Mutating a minibinder against a Fido domain-containing protein

The surface this binder covers is largely helical, with nonpolar side chains set among charged ones, and extends onto a loop near the target's N-terminus. The target is a Fido domain-containing protein from Pseudomonadota. The 73-residue minibinder has two helices, a long acidic loop between them and a short tail.

Target sequence: MPTSRRRHYRITVVDVYRAHEVALRTGGRSGILNFDSVLSAIGRPYHGYHRTIHEKAAALLEGVATCHGFVDGNKRTALILTLLMIEESGYRLEPANSTEDLDVALEEFVLGVVAHKYTFEQMVAWFKARIRRK

Starting binder: MSLMAFFREFLRLWREVNRDEREFDDDDEGEGDDDEDEEDEDETPEERAERQAKGWKEVLEIMASLPFNFLKN

Predicted structure:
């Protein structure tokens, strides 16, 4: 348990559209396939089941990356939003150890999430190894 | 450019545009609005939205200019 509680930033619909616009600057077509799925995905971390930042990050990343709310850019949007929530909640994401390349680890992790390679608890553990306070 | 460098630039620019709209999950703490900035008294909600929209368009142009490529599709 953390020694003090931090307020966790709440992702908004505006954040989603902005992150998606940025995601598409690296390629892909605009378009919304299922707006209700997007709303469900960004609400999932905040229903009271996910009390730690690690659980919220796992829920947010999985929800947005896998919901197919957008034509393209779902993975990139999910990653940007998850990193945003971590940073705005007073944390930072760092390599798990001194030899890890965080960019490579993030790409492999996100691809594994959409391939359904991990349980929820495994996703939480991934974040527990890498999320730091400050 | 690395993914984390790309994200840090996004975060810096996002903060400039979004500082008036930040929300936090109330279930974690029952505290007041101590970390809100004072709003400009001469700015209407509509003027604020327009300023933020203009700021956001500039952010997109900057982000599009960065040499970066990740997680295609």
């Amino acid at each position: 348990m953390p020694t003090s509680r931090r307020r966790h930033y709440r992702i908004t619909v505006v954040d989603v559209y902005r992150a998606h616009e940025v995601a598409l600057r690296t390629g892909g077509r605009s378009g919304i396939l299922n707006f209700d799925s997007v709303l469900s995905a960004i609400g999932r971390p905040y229903h009271g089941y996910h009390r730690t930042i690690h659980e919220k990050a796992a829920a947010l990343l999985e929800g947005v990356a896998t919901c197919h709310g957008f034509v393209d850019g779902n993975k990139r949007t999910a990653l940007i939003l998850t990193l945003l929530m971590i940073e705005e909640s007073g944390y930072r994401l760092e390599p798990a150890n001194s030899t890890e390349d965080l960019d490579v680890a993030l790409e492999e992790f996100v691809l594994g999430v959409v391939a359904h390679k991990y349980t929820f608890e495994q996703m939480v553990a991934w974040f527990k190894a890498r999320i730091r306070r400050k | 450019m690395s993914l984390m460098a790309f994200f840090r630039e996004f975060l810096r620019l996002w903060r400039e545009v979004n500082r008036d709209e930040r929300e936090f999950d109330d279930d974690d703490e029952g505290e007041g609005d101590d970390d809100e900035d004072e709003e400009d008294e001469d700015e209407t909600p509509e003027e604020r939205a327009e300023r933020q929209a203009k700021g956001w368009k500039e952010v997109l142009e900057i982000m599009a200019s960065l040499p970066f490529n990740f997680l295609k599709n």

All structures and effects on binding here are computed predictions, plausible perhaps, but not measured. Each candidate is made from the current lead, initially the starting binder, and compared with it. Mutations carry forward only when a candidate becomes the lead.

1. Will F7L let the binder engage the target more strongly? Result: No, less strongly, by prediction. Phe7, in the binder's first helix, lies against target Leu83, Leu84 and Glu87. Leucine reaches target Leu79 and Leu83 instead. Binder Leu11 picks up target Leu83 and Leu84, but apparently cannot make up for the missing ring.

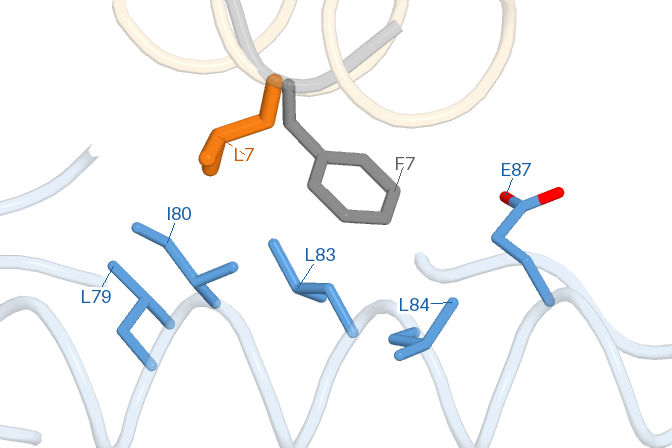
F7L beside target Leu79, Leu83, Leu84 and Glu87, with the old side chain gray, the new one orange and target residues blue. Throughout, dashed lines are the polar contacts of just the one model drawn; a bond that most other predictions lack is treated as absent in the text.

2. Claim: the W14L, R15E, E23Y candidate and the current lead bind about equally. True or false? Result: False; the candidate is predicted to bind worse. In the first helix, leucine gives up Trp14's hydrogen bond to target Asp15 and most of its packing, while Glu15 puts a negative charge beside target Glu88, formerly a salt-bridge partner. Either could hurt. Binder Tyr23 keeps the loop's backbone bond to target Arg10.

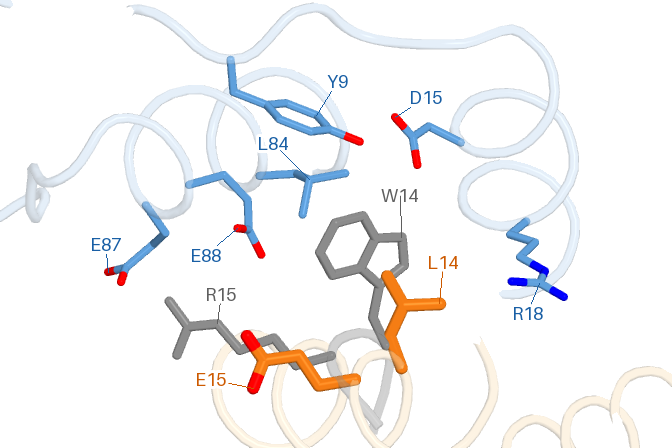
W14L and R15E with target Tyr9, Asp15, Leu84 and Glu88.

3. Would the E23L, F24Y, E31Q candidate bind better or worse than the current lead? Result: Neither; it is modelled as about the same. Binder loop positions 23 and 24 lose their steady hold on target Arg7 through Arg10, and position 31 has none before or after. The contacts do not explain why this costs so little.

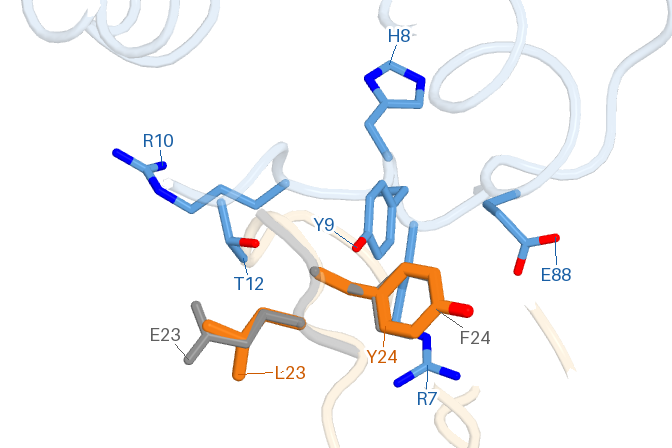
F24Y and E23L with target Arg7, His8, Tyr9 and Arg10.

4. Does F7Y improve, impair or maintain predicted binding? Result: It likely impairs it. Tyrosine keeps the ring's neighbours and adds hydrogen bonds to the backbone of target Leu83 and Leu84, while binder Arg15 stops resting against target Glu88. Burying a hydroxyl beside leucines may cost more than the new bonds repay.

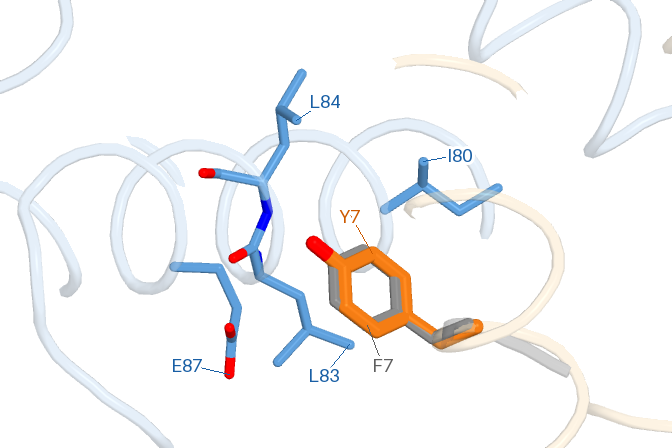
F7Y with target Ile80, Leu83, Leu84 and Glu87.

5. Will L3E strengthen the binder's hold? Result: No, the computed hold is weaker. Leu3, at the start of the binder's first helix, touches target Leu79, Asp103 and Leu106. Glutamate keeps the backbone bond to Asp103 but loses both leucines and brings like charges together, a plausible double penalty.

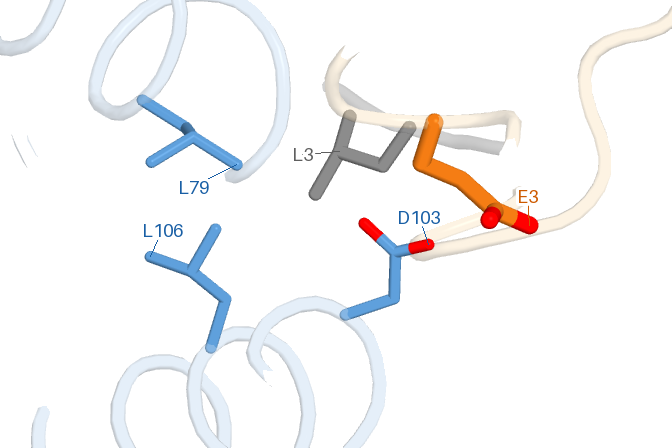
L3E with target Leu79, Asp103 and Leu106.

6. Claim: the L71D candidate and the current lead bind about equally. True or false? Result: True, as predicted binding goes. Leu71, in the binder's tail, meets target Lys75, Arg76, Glu107, Val110 and Leu111, whereas aspartate only grazes Arg76. This tail contact may contribute less than its extent suggests.

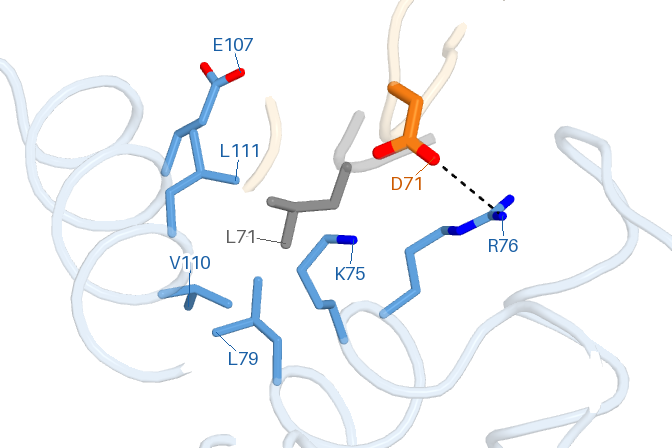
L71D with target Lys75, Arg76, Glu107, Val110 and Leu111.

7. Would the W14V, V17W, D35Q candidate bind better or worse than the current lead? Result: Far worse, by prediction. It cannot be placed reliably on the target, so its contacts are unknown. In the lead, Trp14 is well engaged, Val17 brushes target Arg18 and loop residue Asp35 has no steady partner. Losing the large ring is a reasonable suspect, though not isolated.

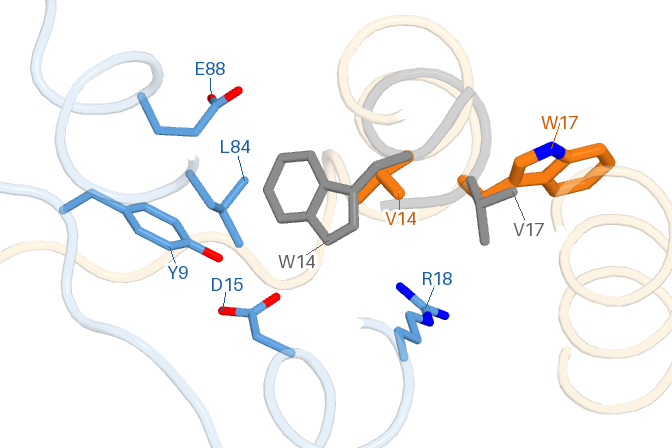
W14V and V17W with target Tyr9, Asp15, Arg18 and Leu84.

8. Is W14Y expected to improve, impair or maintain binding? Result: It likely improves it, and this candidate becomes the current lead. Tyrosine preserves the hydrogen bond to target Asp15 and the contact with Leu84, trading target Tyr9 and Glu88 for Arg18. Binder Asn18 switches its hydrogen bond from target Arg18 to Tyr9. A slimmer ring that still donates a hydrogen bond seems to suit this partly polar site.

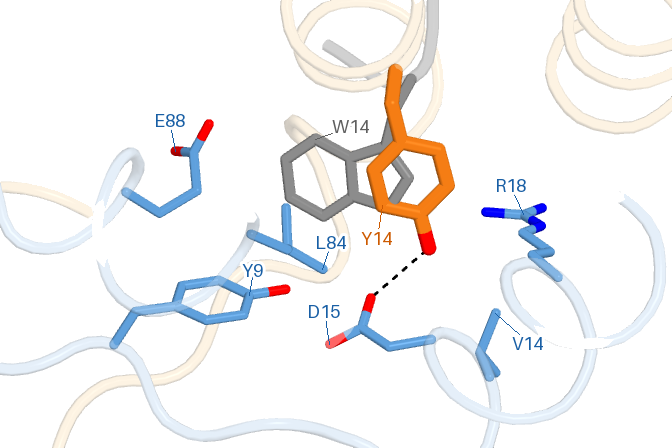
W14Y with target Tyr9, Asp15, Arg18, Leu84 and Glu88.

9. Will F24W let the binder engage the target more strongly? Result: No, about as strongly in the prediction. The larger ring in the binder's loop keeps target Arg7 and Tyr9 and adds His8, while binder Arg15 loses its packing against target Glu88. Gain and loss may cancel, or both may be minor.

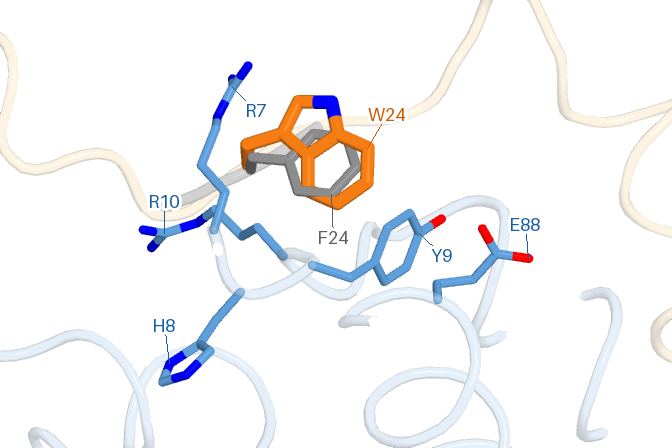
F24W with target Arg7, His8 and Tyr9.

10. Claim: the M4Q, V17A, E31I candidate binds about as well as the current lead. True or false? Result: False; its computed binding is far worse. In the first helix, Gln4 retains target Leu102 and the backbone bond to Asp103 but loses Leu106. Binder positions 17 and 31 have only glancing contacts to lose. A polar amide may sit poorly among leucines, but these modest changes hardly explain so large a drop.

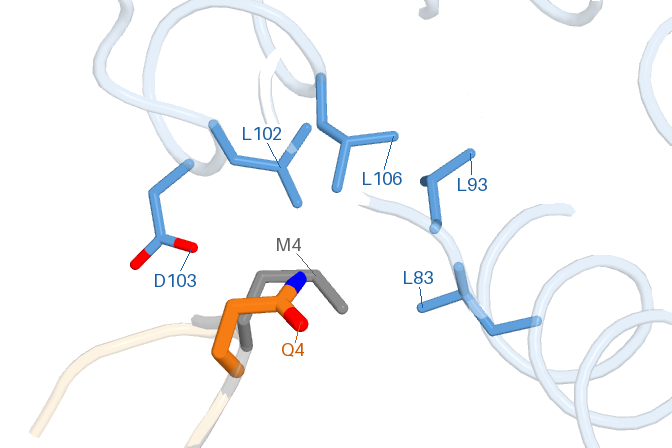
M4Q with target Leu102, Asp103 and Leu106.

11. Would the L3P candidate bind better or worse than the current lead? Result: Worse, as modelled. Proline has no backbone NH to donate, and the hydrogen bond to target Asp103 disappears, along with contacts to target Leu79 and Leu106. Binder Ser2 now bonds to Asp103, which seems insufficient compensation in this candidate.

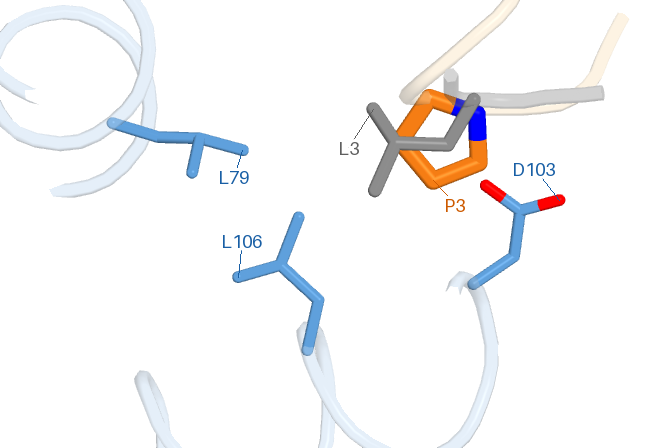
L3P with target Leu79, Asp103 and Leu106.

12. Do S2R, M4Y and R8D together improve, impair or maintain predicted binding? Result: They likely impair it. Near the binder's N-terminus, Arg2 forms salt bridges with target Asp101 and Asp103, and Asp8 with target Arg92. Tyr4 reaches target Leu83, Arg92 and Leu93 but gives up Leu106 and the backbone bond to Asp103. Salt bridges compete with water and may not offset this rearrangement.

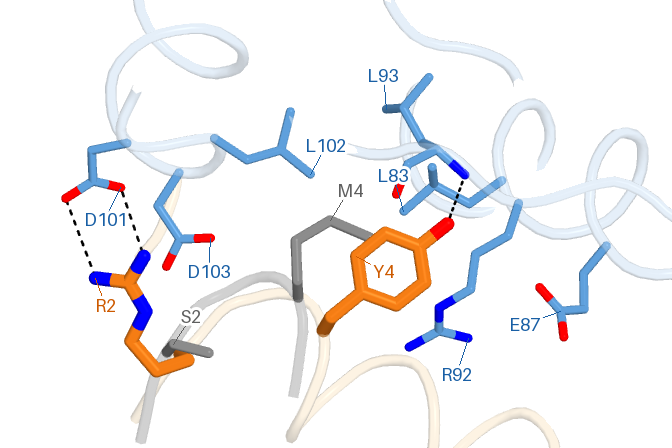
M4Y and S2R with target Leu83, Arg92, Asp101, Leu102 and Asp103.

13. Will S2N tighten the binder's grip? Result: No, the predicted grip is weaker. Ser2, just ahead of the binder's first helix, skims target Asp103, and asparagine makes fuller contact with it. Nothing else changes in the contacts, which leave the decline unexplained.

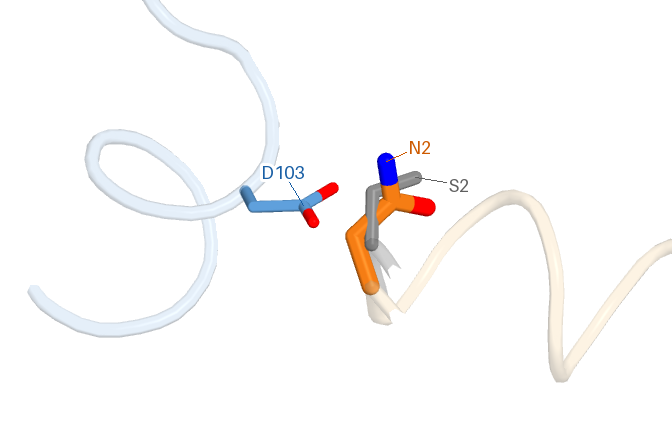
S2N with target Asp103.

14. Claim: the L11T, Y14F, G30Y candidate and the current lead bind about equally. True or false? Result: False; it is expected to bind far worse, and no dependable bound structure emerges. Phenylalanine lacks the hydroxyl that bonds to target Asp15, and threonine shortens a side chain lying against target Leu84 and Glu87. Replacing Gly30 could also restrict the binder's loop. Their effects cannot be separated.

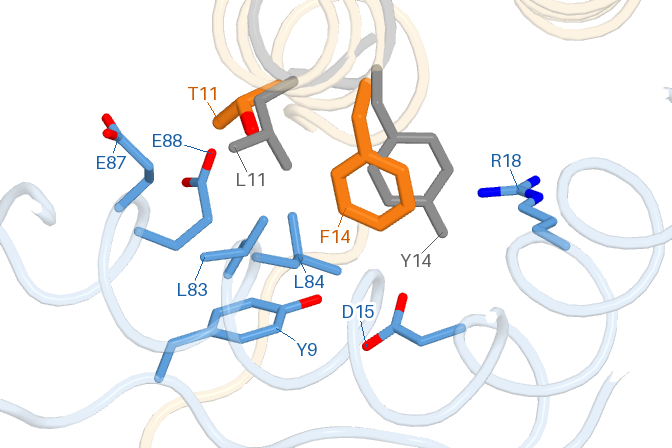
Y14F and L11T with target Asp15, Arg18, Leu84 and Glu87.

15. Would the F6L, W56R, N73Q candidate bind better or worse than the current lead? Result: Far worse by prediction, with its placement uncertain. In the lead, Phe6 and second-helix Trp56 both cover target Val22, and Trp56 also touches target Arg18 and bonds to Glu21. Binder Asn73 is scarcely engaged. Removing both rings, and perhaps setting a positive charge beside Arg18, could undo this patch.

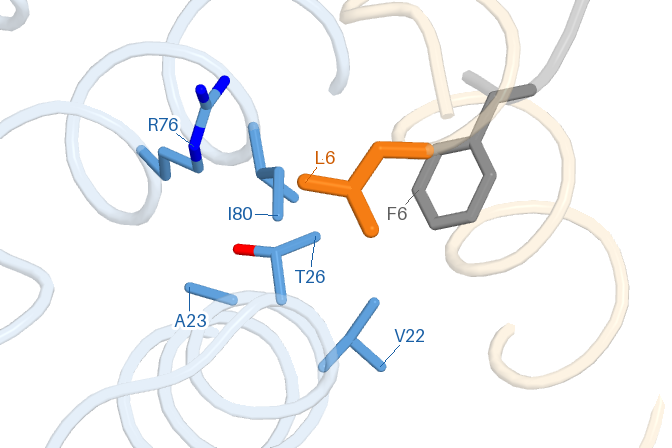
F6L with target Val22, Ala23, Thr26 and Ile80.

16. Are L3P, E21N and F24W together expected to improve, impair or maintain binding? Result: They likely improve it, and all three join W14Y in the current lead. Pro3 again loses the target leucines while binder Ser2 bonds to target Asp103. In the binder's loop, Asn21 lightly brushes target Thr12 and Arg18, and Trp24 spans target Arg7, His8, Tyr9 and now Glu88. Alone, L3P is harmful and F24W neutral, so the gain may come from E21N, never tried singly, or from the combination.

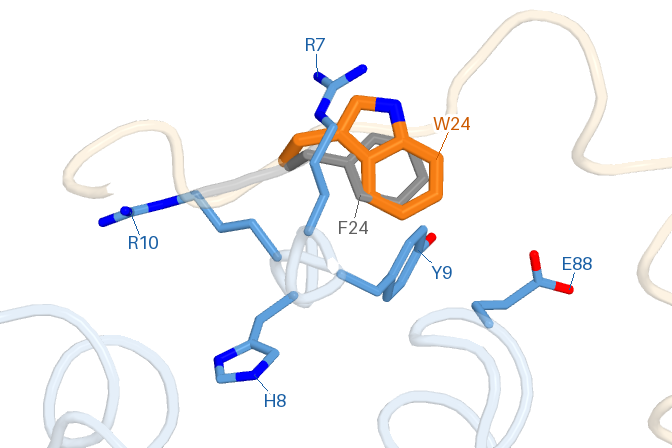
F24W with target Arg7, His8, Tyr9 and Glu88.

17. Will Y14L, V59A and L60F let the binder engage the target more strongly? Result: No, far less strongly by prediction, leaving no trustworthy arrangement to inspect. Leucine cannot supply Tyr14's hydrogen bond to target Asp15, a likely cost. The second-helix mutations may also matter: in the lead, Leu60 touches target Glu21, while Val59 has no steady target partner.

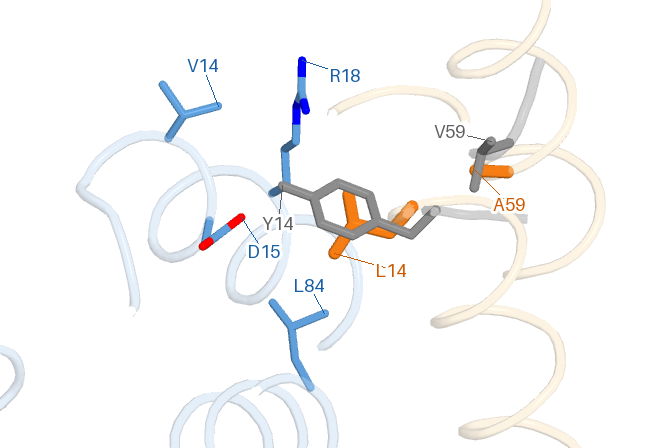
Y14L and V59A with target Val14, Asp15, Arg18 and Leu84.

18. Claim: the L11V, W56M, L60F candidate matches the current lead. True or false? Result: False; its modelled binding is far worse. Binder Val11 keeps the same neighbours, and Phe60 adds target Val22 and Arg25. Binder Met56, however, holds only target Arg18, losing Val22 and the hydrogen bond to Glu21. The missing tryptophan is a plausible cause, though its share is not isolated.

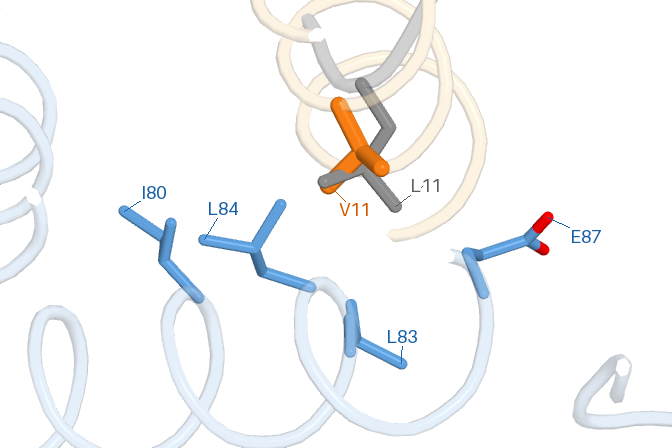
L11V with target Ile80, Leu83, Leu84 and Glu87.

The best design overall is candidate 16, carrying L3P, W14Y, E21N and F24W. It is predicted to bind far better than the starting binder, with a confidently modelled interface.

Final binder: MSPMAFFREFLRLYREVNRDNREWDDDDEGEGDDDEDEEDEDETPEERAERQAKGWKEVLEIMASLPFNFLKN

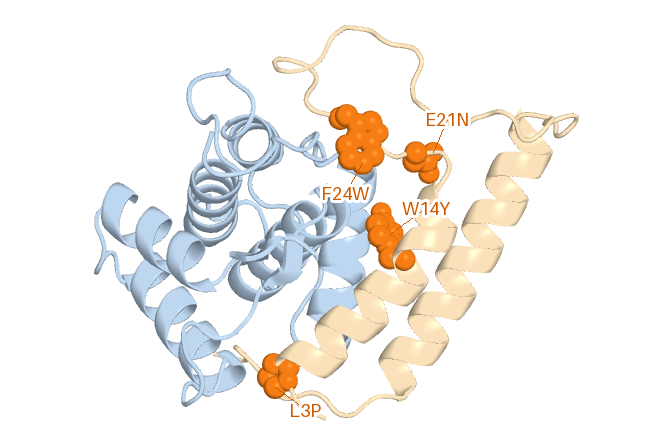
The final complex, with the target pale blue, the binder pale orange and side chains that differ from the start shown as orange spheres.

The predictions favor a first helix that lays nonpolar side chains over target Leu79, Ile80, Leu83 and Leu84. At binder position 7, phenylalanine beats both leucine and tyrosine. At position 14, they favor a ring that can donate a hydrogen bond to target Asp15, tyrosine above tryptophan. Candidates with leucine, valine or phenylalanine there all fare worse, though each carries other mutations.

Binder Met4, Phe6, Leu11, Arg15 and Trp56 also look worth keeping, on the weaker evidence of combined mutations. Met4 and Leu11 meet target leucines, the two rings cover target Val22, and Arg15 pairs with target Glu88. The predictions discourage acidic side chains beside target Asp103 or Glu88, and asparagine at binder position 2.

Binder position 24 accepts each aromatic side chain tried, and position 71 tolerates aspartate. At position 3, leucine beats both single replacements, and proline is favored only alongside Asn21 and Trp24. Overall, the predictions favor preserving the helices' aromatic and nonpolar contacts, with hydrogen-bond donors facing target Asp15 and Glu21, over simply adding contacts or salt bridges.